Substitutions in a minibinder against an Actinomycetes cupin protein

The target is an (S)-ureidoglycine aminohydrolase cupin domain-containing protein from Actinomycetes.

Target sequence: MTSADTVFSHIIANSDEVEYVPFSYPEAGGTGGTSEFGEIAIVREQSYNGNLLVAAFWKVQPATSPLYDIPLGDESGFVIEGSATIELIDSGETLELKAGDLYSFTKGTLSRWTIHEPFKKFVVVNDGPAPTN

Starting binder sequence: GVDPEKVEEAKARVRLFAVQVYGKVPLTPAQYVAKLEEKAKEAKNSAELKDAAIALLEEIYENADKNPDATESQKSFFKNLMESAKKYIRELLS

Predicted starting complex, target first:
């Protein structure tokens, strides 16, 4: 099967016109529980070769997140609106994001987000099978 | 048929679940969403789409639950997310 049959016509999407759903993800720390924070609109969910490639919009009102450990793959985001403080738990480092900023975190990075004003970002999550040798 | 907006809402919820189980099931997220799309084309009314979407969510969960590479914690999360998605579908297509 080629991924062309399941994925691609060309995708254009407007972040105010897409269908958002509550964003549920695994509770950090492998507890088996569920965390919910914000709303996500997934526009693309796989690459040409079938690997994970999530391209999505995500939005949230001011709040502090549950812990998030990026369980699916490396995450990169670009802030469209708003601002946030990110605490990287393992290092203790805090980072400030505002509209126009891009961030990129490795799968498994543990963070807590504090959203200061209505926030929206574009996000990409990527993973695939390990290379075979 | 079924209201196109409701079809898109149902697809969005199935898409999120299929992404969350990535790597633990035999089909890609896009392939599972395509299965729902085909069922939506066949559905004569909301009740038929509701039944098809619920059956698809259960199929996805059952495949993930039997995967030996999924941890017990992951399987617990998958079940909870499936049940949440099913509730959403029932409310959407009631």
């Amino acid at each position: 099967m080629t991924s062309a049959d399941t994925v691609f016509s060309h995708i254009i999407a407007n972040s105010d016109e897409v269908e958002y759903v509550p964003f549920s993800y695994p509770e950090a720390g492998g507890t088996g529980g569920t965390s919910e924070f914000g709303e996500i609109a997934i526009v693309r969910e796989q690459s040409y070769n079938g690997n994970l490639l999530v391209a999505a919009f995500w939005k949230v009102q001011p709040a502090t997140s549950p812990l998030y450990d990026i369980p699916l793959g490396d995450e990169s985001g670009f802030v469209i609106e708003g601002s946030a403080t990110i605490e990287l738990i393992d290092s203790g480092e805090t980072l400030e994001l505002k509209a126009g900023d891009l961030y990129s975190f490795t799968k498994g990075t543990l963070s807590r987000w504090t959203i200061h004003e209505p926030f929206k970002k574009f996000v990409v999550v990527n993973d695939g099978p390990a290379p075979t040798n | 048929g079924v209201d196109p907006e409701k079809v898109e809402e149902a697809k969005a919820r199935v898409r999120l679940f299929a992404v969350q189980v990535y790597g633990k099931v035999p089909l890609t997220p896009a392939q599972y969403v395509a299965k729902l799309e085909e069922k939506a084309k066949e559905a004569k009314n909301s009740a038929e789409l509701k039944d098809a979407a619920i059956a698809l969510l259960e199929e996805i969960y059952e495949n993930a639950d039997k995967n030996p590479d999924a941890t017990e914690s992951q399987k617990s999360f998958f079940k909870n997310l499936m049940e949440s998605a099913k509730k959403y579908i029932r409310e959407l297509l009631s």

All structures and effects on binding described here come from computation rather than experiment.

The first round applies p.Ala12His/p.Ser76Leu to the binder. Ala12, in helix 1, rests against target Glu19, while Ser76, in helix 4, hydrogen-bonds to the backbone of target Gly32. The modelled interface deteriorates sharply, and the starting design is kept. The variant has no reliable placement, possibly because the larger side chains crowd these close approaches.

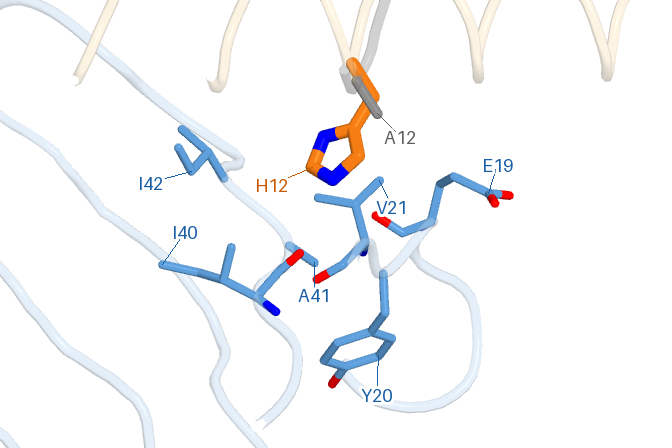
Binder p.Ala12His is overlaid on the earlier pose near target Glu19, Val21 and Ile42, with the old side chain gray, the new one orange and target residues blue. Only one of the repeated predictions is pictured each time, with dashes for its possible hydrogen bonds; the text follows the consensus of the predictions, so the two can differ.

Next comes p.Gln20Met/p.Ser76Pro. Binder Gln20, in helix 1, hydrogen-bonds to the backbone of target Ser24, as Ser76 does to target Gly32. Predicted affinity is lower. Met20 reaches target Phe23, Tyr25 and Leu72, and Pro76 still touches Gly32, but the added nonpolar contact apparently cannot repay the lost hydrogen bonds. Proline may also strain the helix.

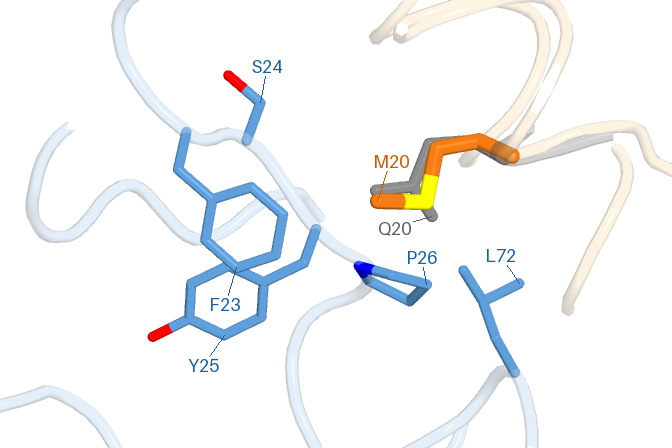
Binder p.Gln20Met is shown with target Phe23, Ser24, Tyr25 and Leu72.

In p.Arg15Phe/p.Tyr22Lys, the helix 1 arginine being replaced lies against target Ile42 and forms a salt bridge with Glu45, while the loop tyrosine contacts target Asn51 and Leu52. This variant is expected to be a much weaker binder. No dependable pose emerges; losing the charge pair, the tyrosine ring or both could be responsible.

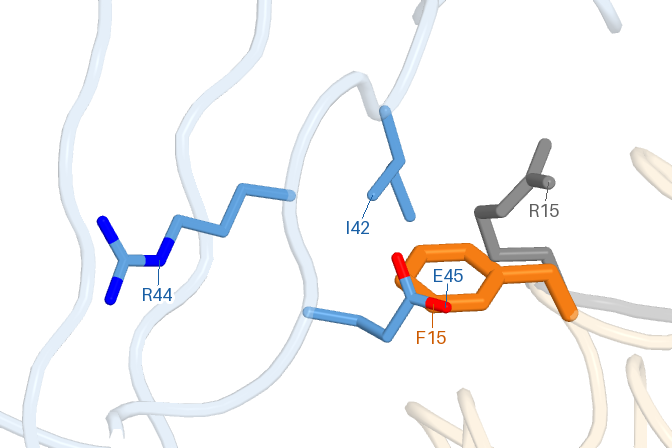
Binder p.Arg15Phe is overlaid on the earlier pose beside target Ile42, Arg44 and Glu45.

The starting design then receives p.Glu9Lys/p.Arg13Met in helix 1. Glu9 sits against the similarly charged target Glu19, and Arg13 only grazes target Val21 and Pro22. The modelled interface improves greatly, making this the best design so far. Lys9 forms a salt bridge with Glu19, and Met13 settles against Val21. Turning repulsion into attraction and covering a nonpolar strand residue may both contribute.

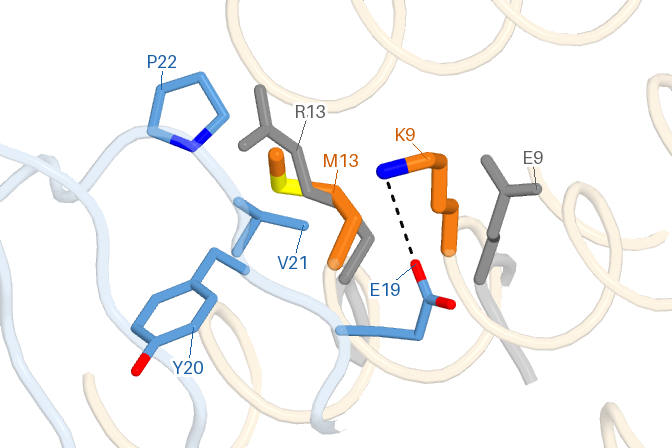
Binder p.Glu9Lys/p.Arg13Met is shown with target Glu19, Val21 and Pro22.

On this new background, p.Met13Arg/p.Ser84Lys replaces the methionine on target Val21 and a helix 4 serine at the edge of target Ser24. Predicted affinity is lower. Arg13 hydrogen-bonds to the backbone of target Pro22 and Lys84 meets target Thr34, but Val21 loses contact with binder positions 13 and 88, which may outweigh those gains.

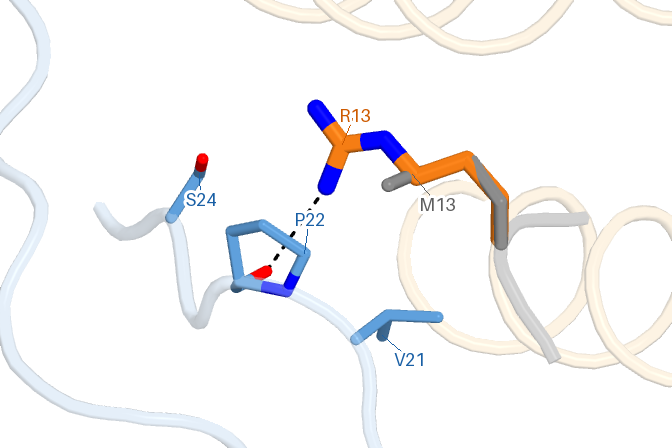
Binder p.Met13Arg is shown with target Val21, Pro22 and Ser24.

The substitutions p.Glu5Asn/p.Pro29His remove a helix 1 negative charge near target Glu19 and a helix 2 proline resting on target Glu45. The modelled interface deteriorates. Asn5 hardly reaches Glu19, while His29 keeps the Glu45 contact and adds a hydrogen bond to its backbone. These contacts do not explain the decline.

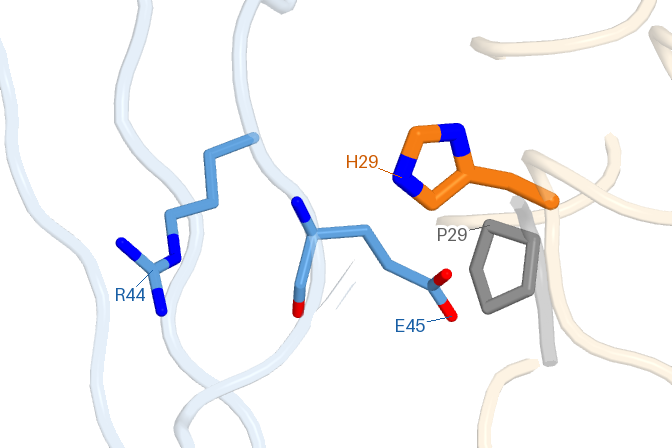
Binder p.Pro29His is shown with target Arg44 and Glu45.

With p.Lys9Val/p.Pro29Thr, the lysine paired with target Glu19 changes along with the proline on target Glu45. A weaker binder is expected. Both new residues touch the same partners as before, but valine cannot form a salt bridge, a likely part of the cost.

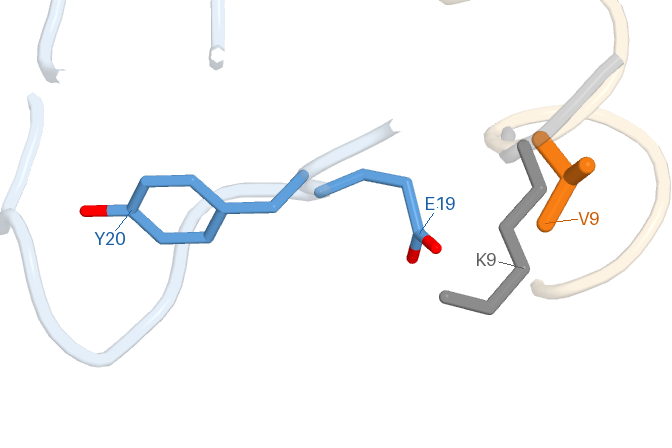
Binder p.Lys9Val is shown with target Glu19 and Tyr20.

The following round tests p.Val19Arg/p.Ser73Asn. Binder Val19, in helix 1, contacts target Ile42 and Glu45; Ser73, in helix 4, hydrogen-bonds to the backbone of target Gly30. Predicted affinity is far lower, and the binder cannot be placed with confidence. Despite the nearby glutamate, arginine may be too long and polar for the valine's space.

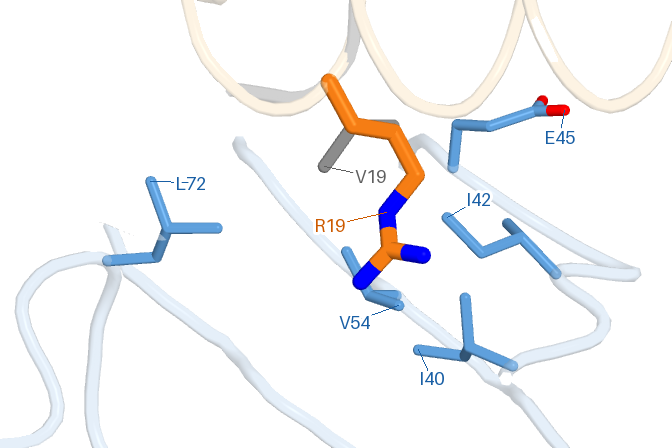
Binder p.Val19Arg is overlaid on the earlier pose among target Ile42, Glu45 and Val54.

Both residues replaced in p.Met13Val/p.Tyr88Arg lie against target Val21, and Tyr88, in helix 4, also covers target Pro22. The modelled interface deteriorates. Val13 scarcely reaches Val21, Arg88 retains only Pro22, and binder Lys9 loses its salt bridge. This nonpolar patch seems to need hydrophobic side chains with enough reach.

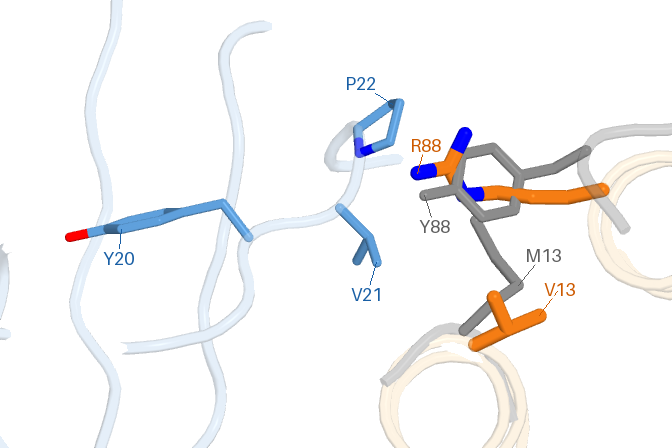
Binder p.Met13Val/p.Tyr88Arg is shown with target Tyr20, Val21 and Pro22.

In p.Thr28Ile/p.Phe77Leu, the original loop threonine touches target Gln46, and the helix 4 phenylalanine contacts target Tyr25, Pro26, Gly32 and Thr34. The result is expected to be a weaker binder. Ile28 only brushes Gln46, and Leu77 gives up Tyr25 and Thr34. Binder Lys24 also approaches target Lys107, so repulsion may add to the looser fit.

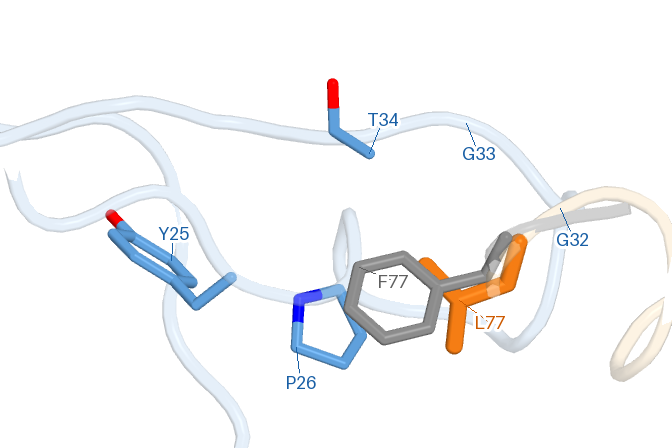
Binder p.Phe77Leu is shown with target Tyr25, Pro26, Gly32 and Thr34.

The pair p.Phe77Tyr/p.Asn80Gln alters the same phenylalanine and a helix 4 neighbour that hydrogen-bonds to the backbone of target Gly32. Predicted affinity is essentially unchanged, and neither substitution is kept. Tyr77 loses target Tyr25 and Thr34, while Gln80 preserves the hydrogen bond and picks up Thr34, so gains and losses may cancel.

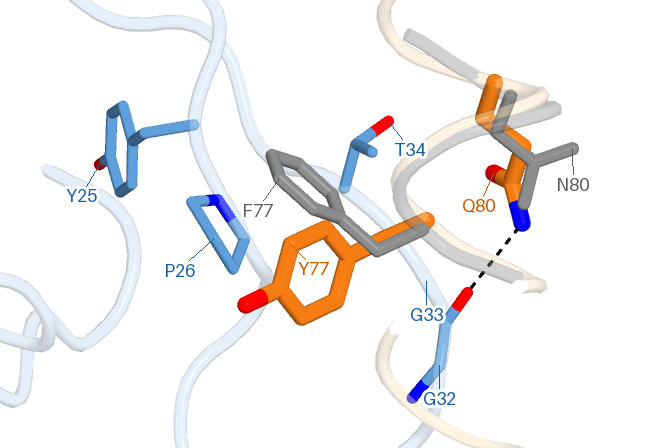
Binder p.Phe77Tyr/p.Asn80Gln is shown with target Tyr25, Pro26, Gly32 and Thr34.

Next, p.Lys9Met/p.Phe77Arg exchanges the lysine bridging to target Glu19 and the ring beside target Tyr25 and Pro26. The modelled interface deteriorates severely, leaving no trustworthy pose. Plausibly, charge is removed where it has a partner and introduced where it is poorly accommodated.

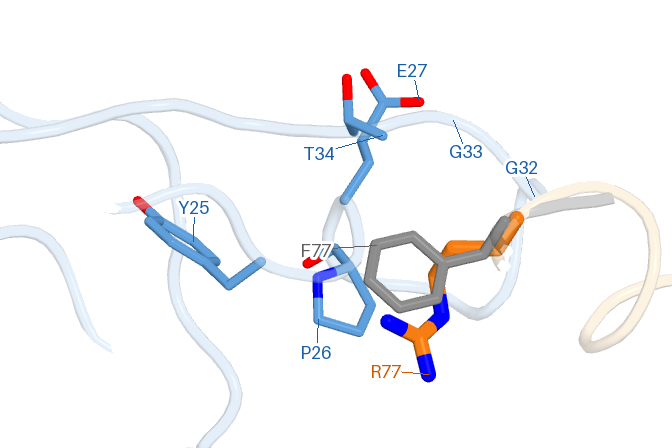
Binder p.Phe77Arg is overlaid on the earlier pose near target Tyr25, Pro26 and Gly32.

Another round brings p.Glu8Arg/p.Phe77Ala. Glu8, in helix 1, touches target Glu19, while Phe77 adds a backbone-to-backbone hydrogen bond with target Gly32 to its ring contacts. Predicted affinity is higher, and this becomes the best design so far. Arg8 joins binder Lys9 in a salt bridge to Glu19. Ala77 keeps the backbone bond and still touches target Pro26. The new charge pair may drive the gain, though the substitutions are not tested separately.

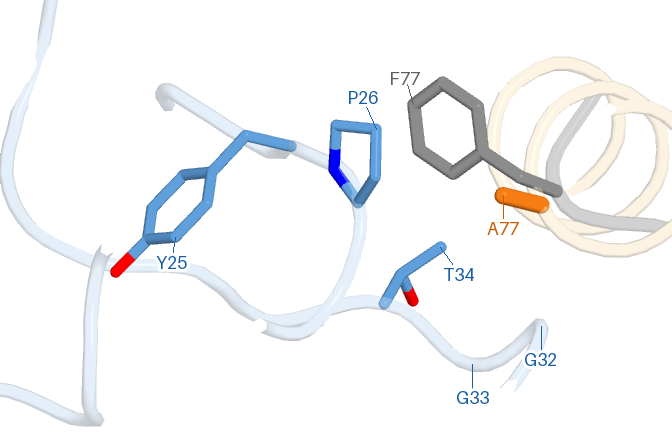
Binder p.Phe77Ala is shown with target Tyr25, Pro26, Gly32 and Thr34.

Building on that design, p.Arg15Lys/p.Tyr88Gln changes the arginine on target Ile42 and Glu45 and the tyrosine over target Val21 and Pro22. The variant is expected to be a weaker binder. Lys15 preserves the salt bridge, whereas Gln88 loses Val21, which suggests that the missing ring matters.

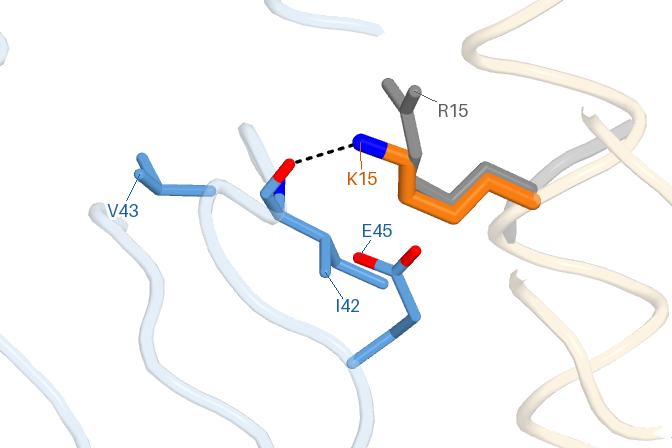
Binder p.Arg15Lys is shown with target Ile42, Val43 and Glu45.

In p.Ala30Glu/p.Ala77Gln, the first alanine, in helix 2, skims target Glu45, and the second sits against target Pro26 and Gly32. The modelled interface deteriorates. Glu30 brings a like charge near Glu45, and Gln77 lacks the backbone hydrogen bond to Gly32; either could account for the loss.

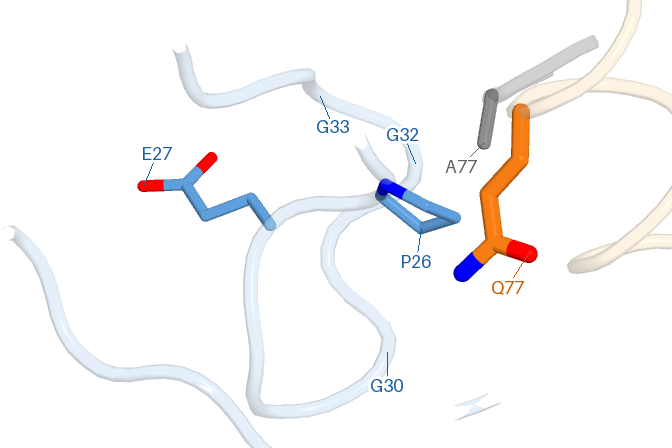
Binder p.Ala77Gln is shown with target Pro26, Glu27 and Gly32.

The substitutions p.Arg8Val/p.Ala77Gly shorten the arginine paired with target Glu19 and the alanine on target Pro26 and Gly32. Predicted affinity is lower. Val8 touches Glu19 without a salt bridge, and Gly77 retains only its backbone hydrogen bond. Lost attraction, reduced contact and glycine's flexibility in a helix are all plausible causes.

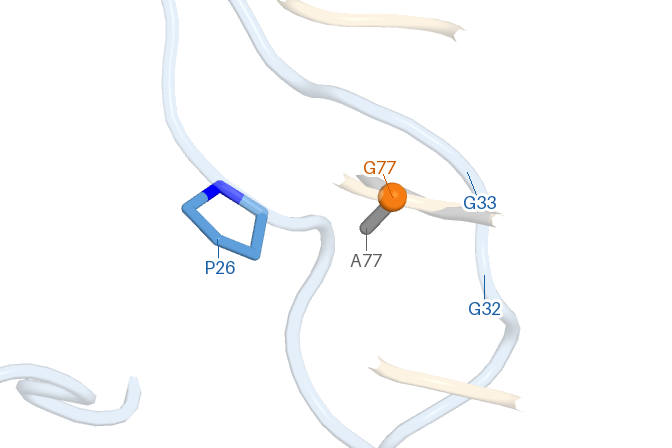
Binder p.Ala77Gly is shown with target Pro26, Gly32 and Gly33.

With p.Lys9Met/p.Arg15Gly, the residues replaced form salt bridges to target Glu19 and Glu45, respectively. A far weaker binder is expected. The binder shifts position, leaving Met9 in faint contact with target Pro71 and Gly15 without a consistent partner. The charge pairs probably help hold helix 1 in register.

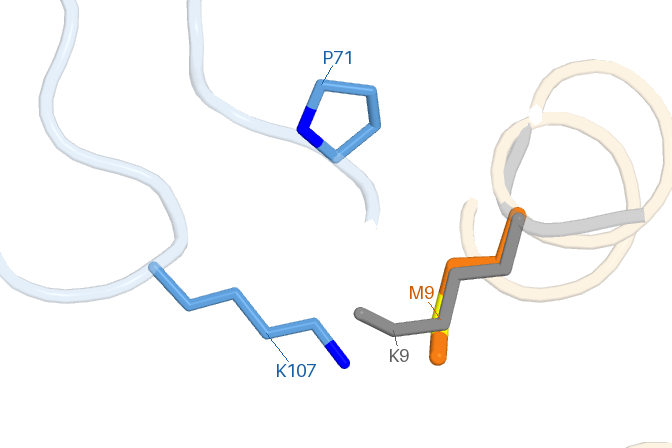
Binder p.Lys9Met is shown near target Pro71 and Lys107, with the old binder overlaid on the new pose.

In helix 4, p.Ser76Tyr/p.Leu81His replaces the serine hydrogen-bonded to target Gly32 and a leucine nestled among target Ser24, Tyr25, Pro26 and Thr34. The modelled interface deteriorates. Tyr76 touches Gly32 without the hydrogen bond, and His81 bonds to Ser24 but leaves Pro26. The new polar contact seems insufficient compensation.

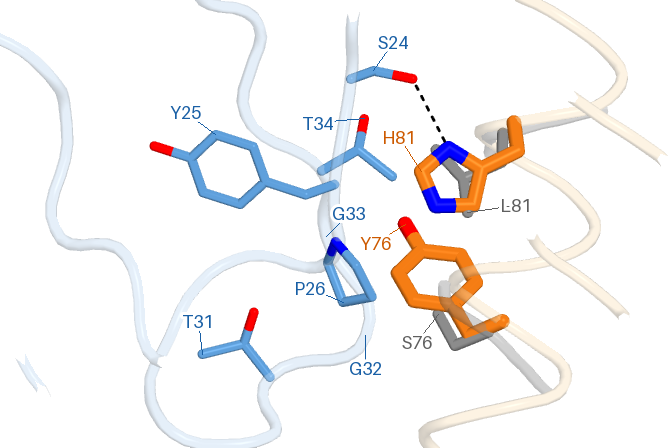
Binder p.Ser76Tyr/p.Leu81His is shown with target Ser24, Tyr25, Pro26, Gly32 and Thr34.

The best design overall carries p.Glu8Arg/p.Glu9Lys/p.Arg13Met/p.Phe77Ala. Its interface is modelled with confidence, and its predicted affinity is far higher than that of the starting design.

Final binder sequence: GVDPEKVRKAKAMVRLFAVQVYGKVPLTPAQYVAKLEEKAKEAKNSAELKDAAIALLEEIYENADKNPDATESQKSAFKNLMESAKKYIRELLS

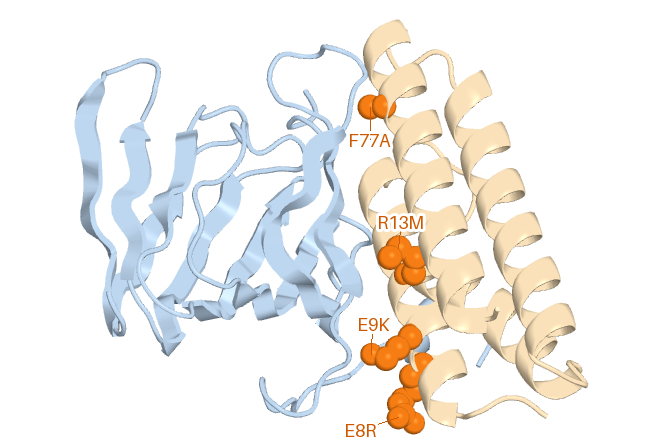
The whole final complex shows the target in pale blue and the binder in pale orange, with side chains that differ from the start as orange spheres.

Because substitutions come in pairs, preferences at single positions remain inferences. The predictions favor positive side chains on binder helix 1, with Arg8 and Lys9 facing target Glu19 and Arg15 facing target Glu45. They also favor hydrophobic cover for the target's strands: binder Met13 and Tyr88 over target Val21, binder Leu16 and Val19 around target Ile42, and binder Leu81 beside target Tyr25 and Pro26. Binder Tyr22 and Pro29 extend the interface to the target loop containing Glu45 and Gln46.

At target Gly30 and Gly32, the favored arrangement uses hydrogen bonds to the backbone from the small polar binder residues Ser73, Ser76 and Asn80 and from the main chain of position 77, where alanine suffices alongside Arg8. The predictions argue against acidic residues directly facing the target's glutamates, removal of the salt bridges, short or polar replacements over target Val21, bulky side chains at binder positions 12 and 76, and arginine at binder positions 19 and 77.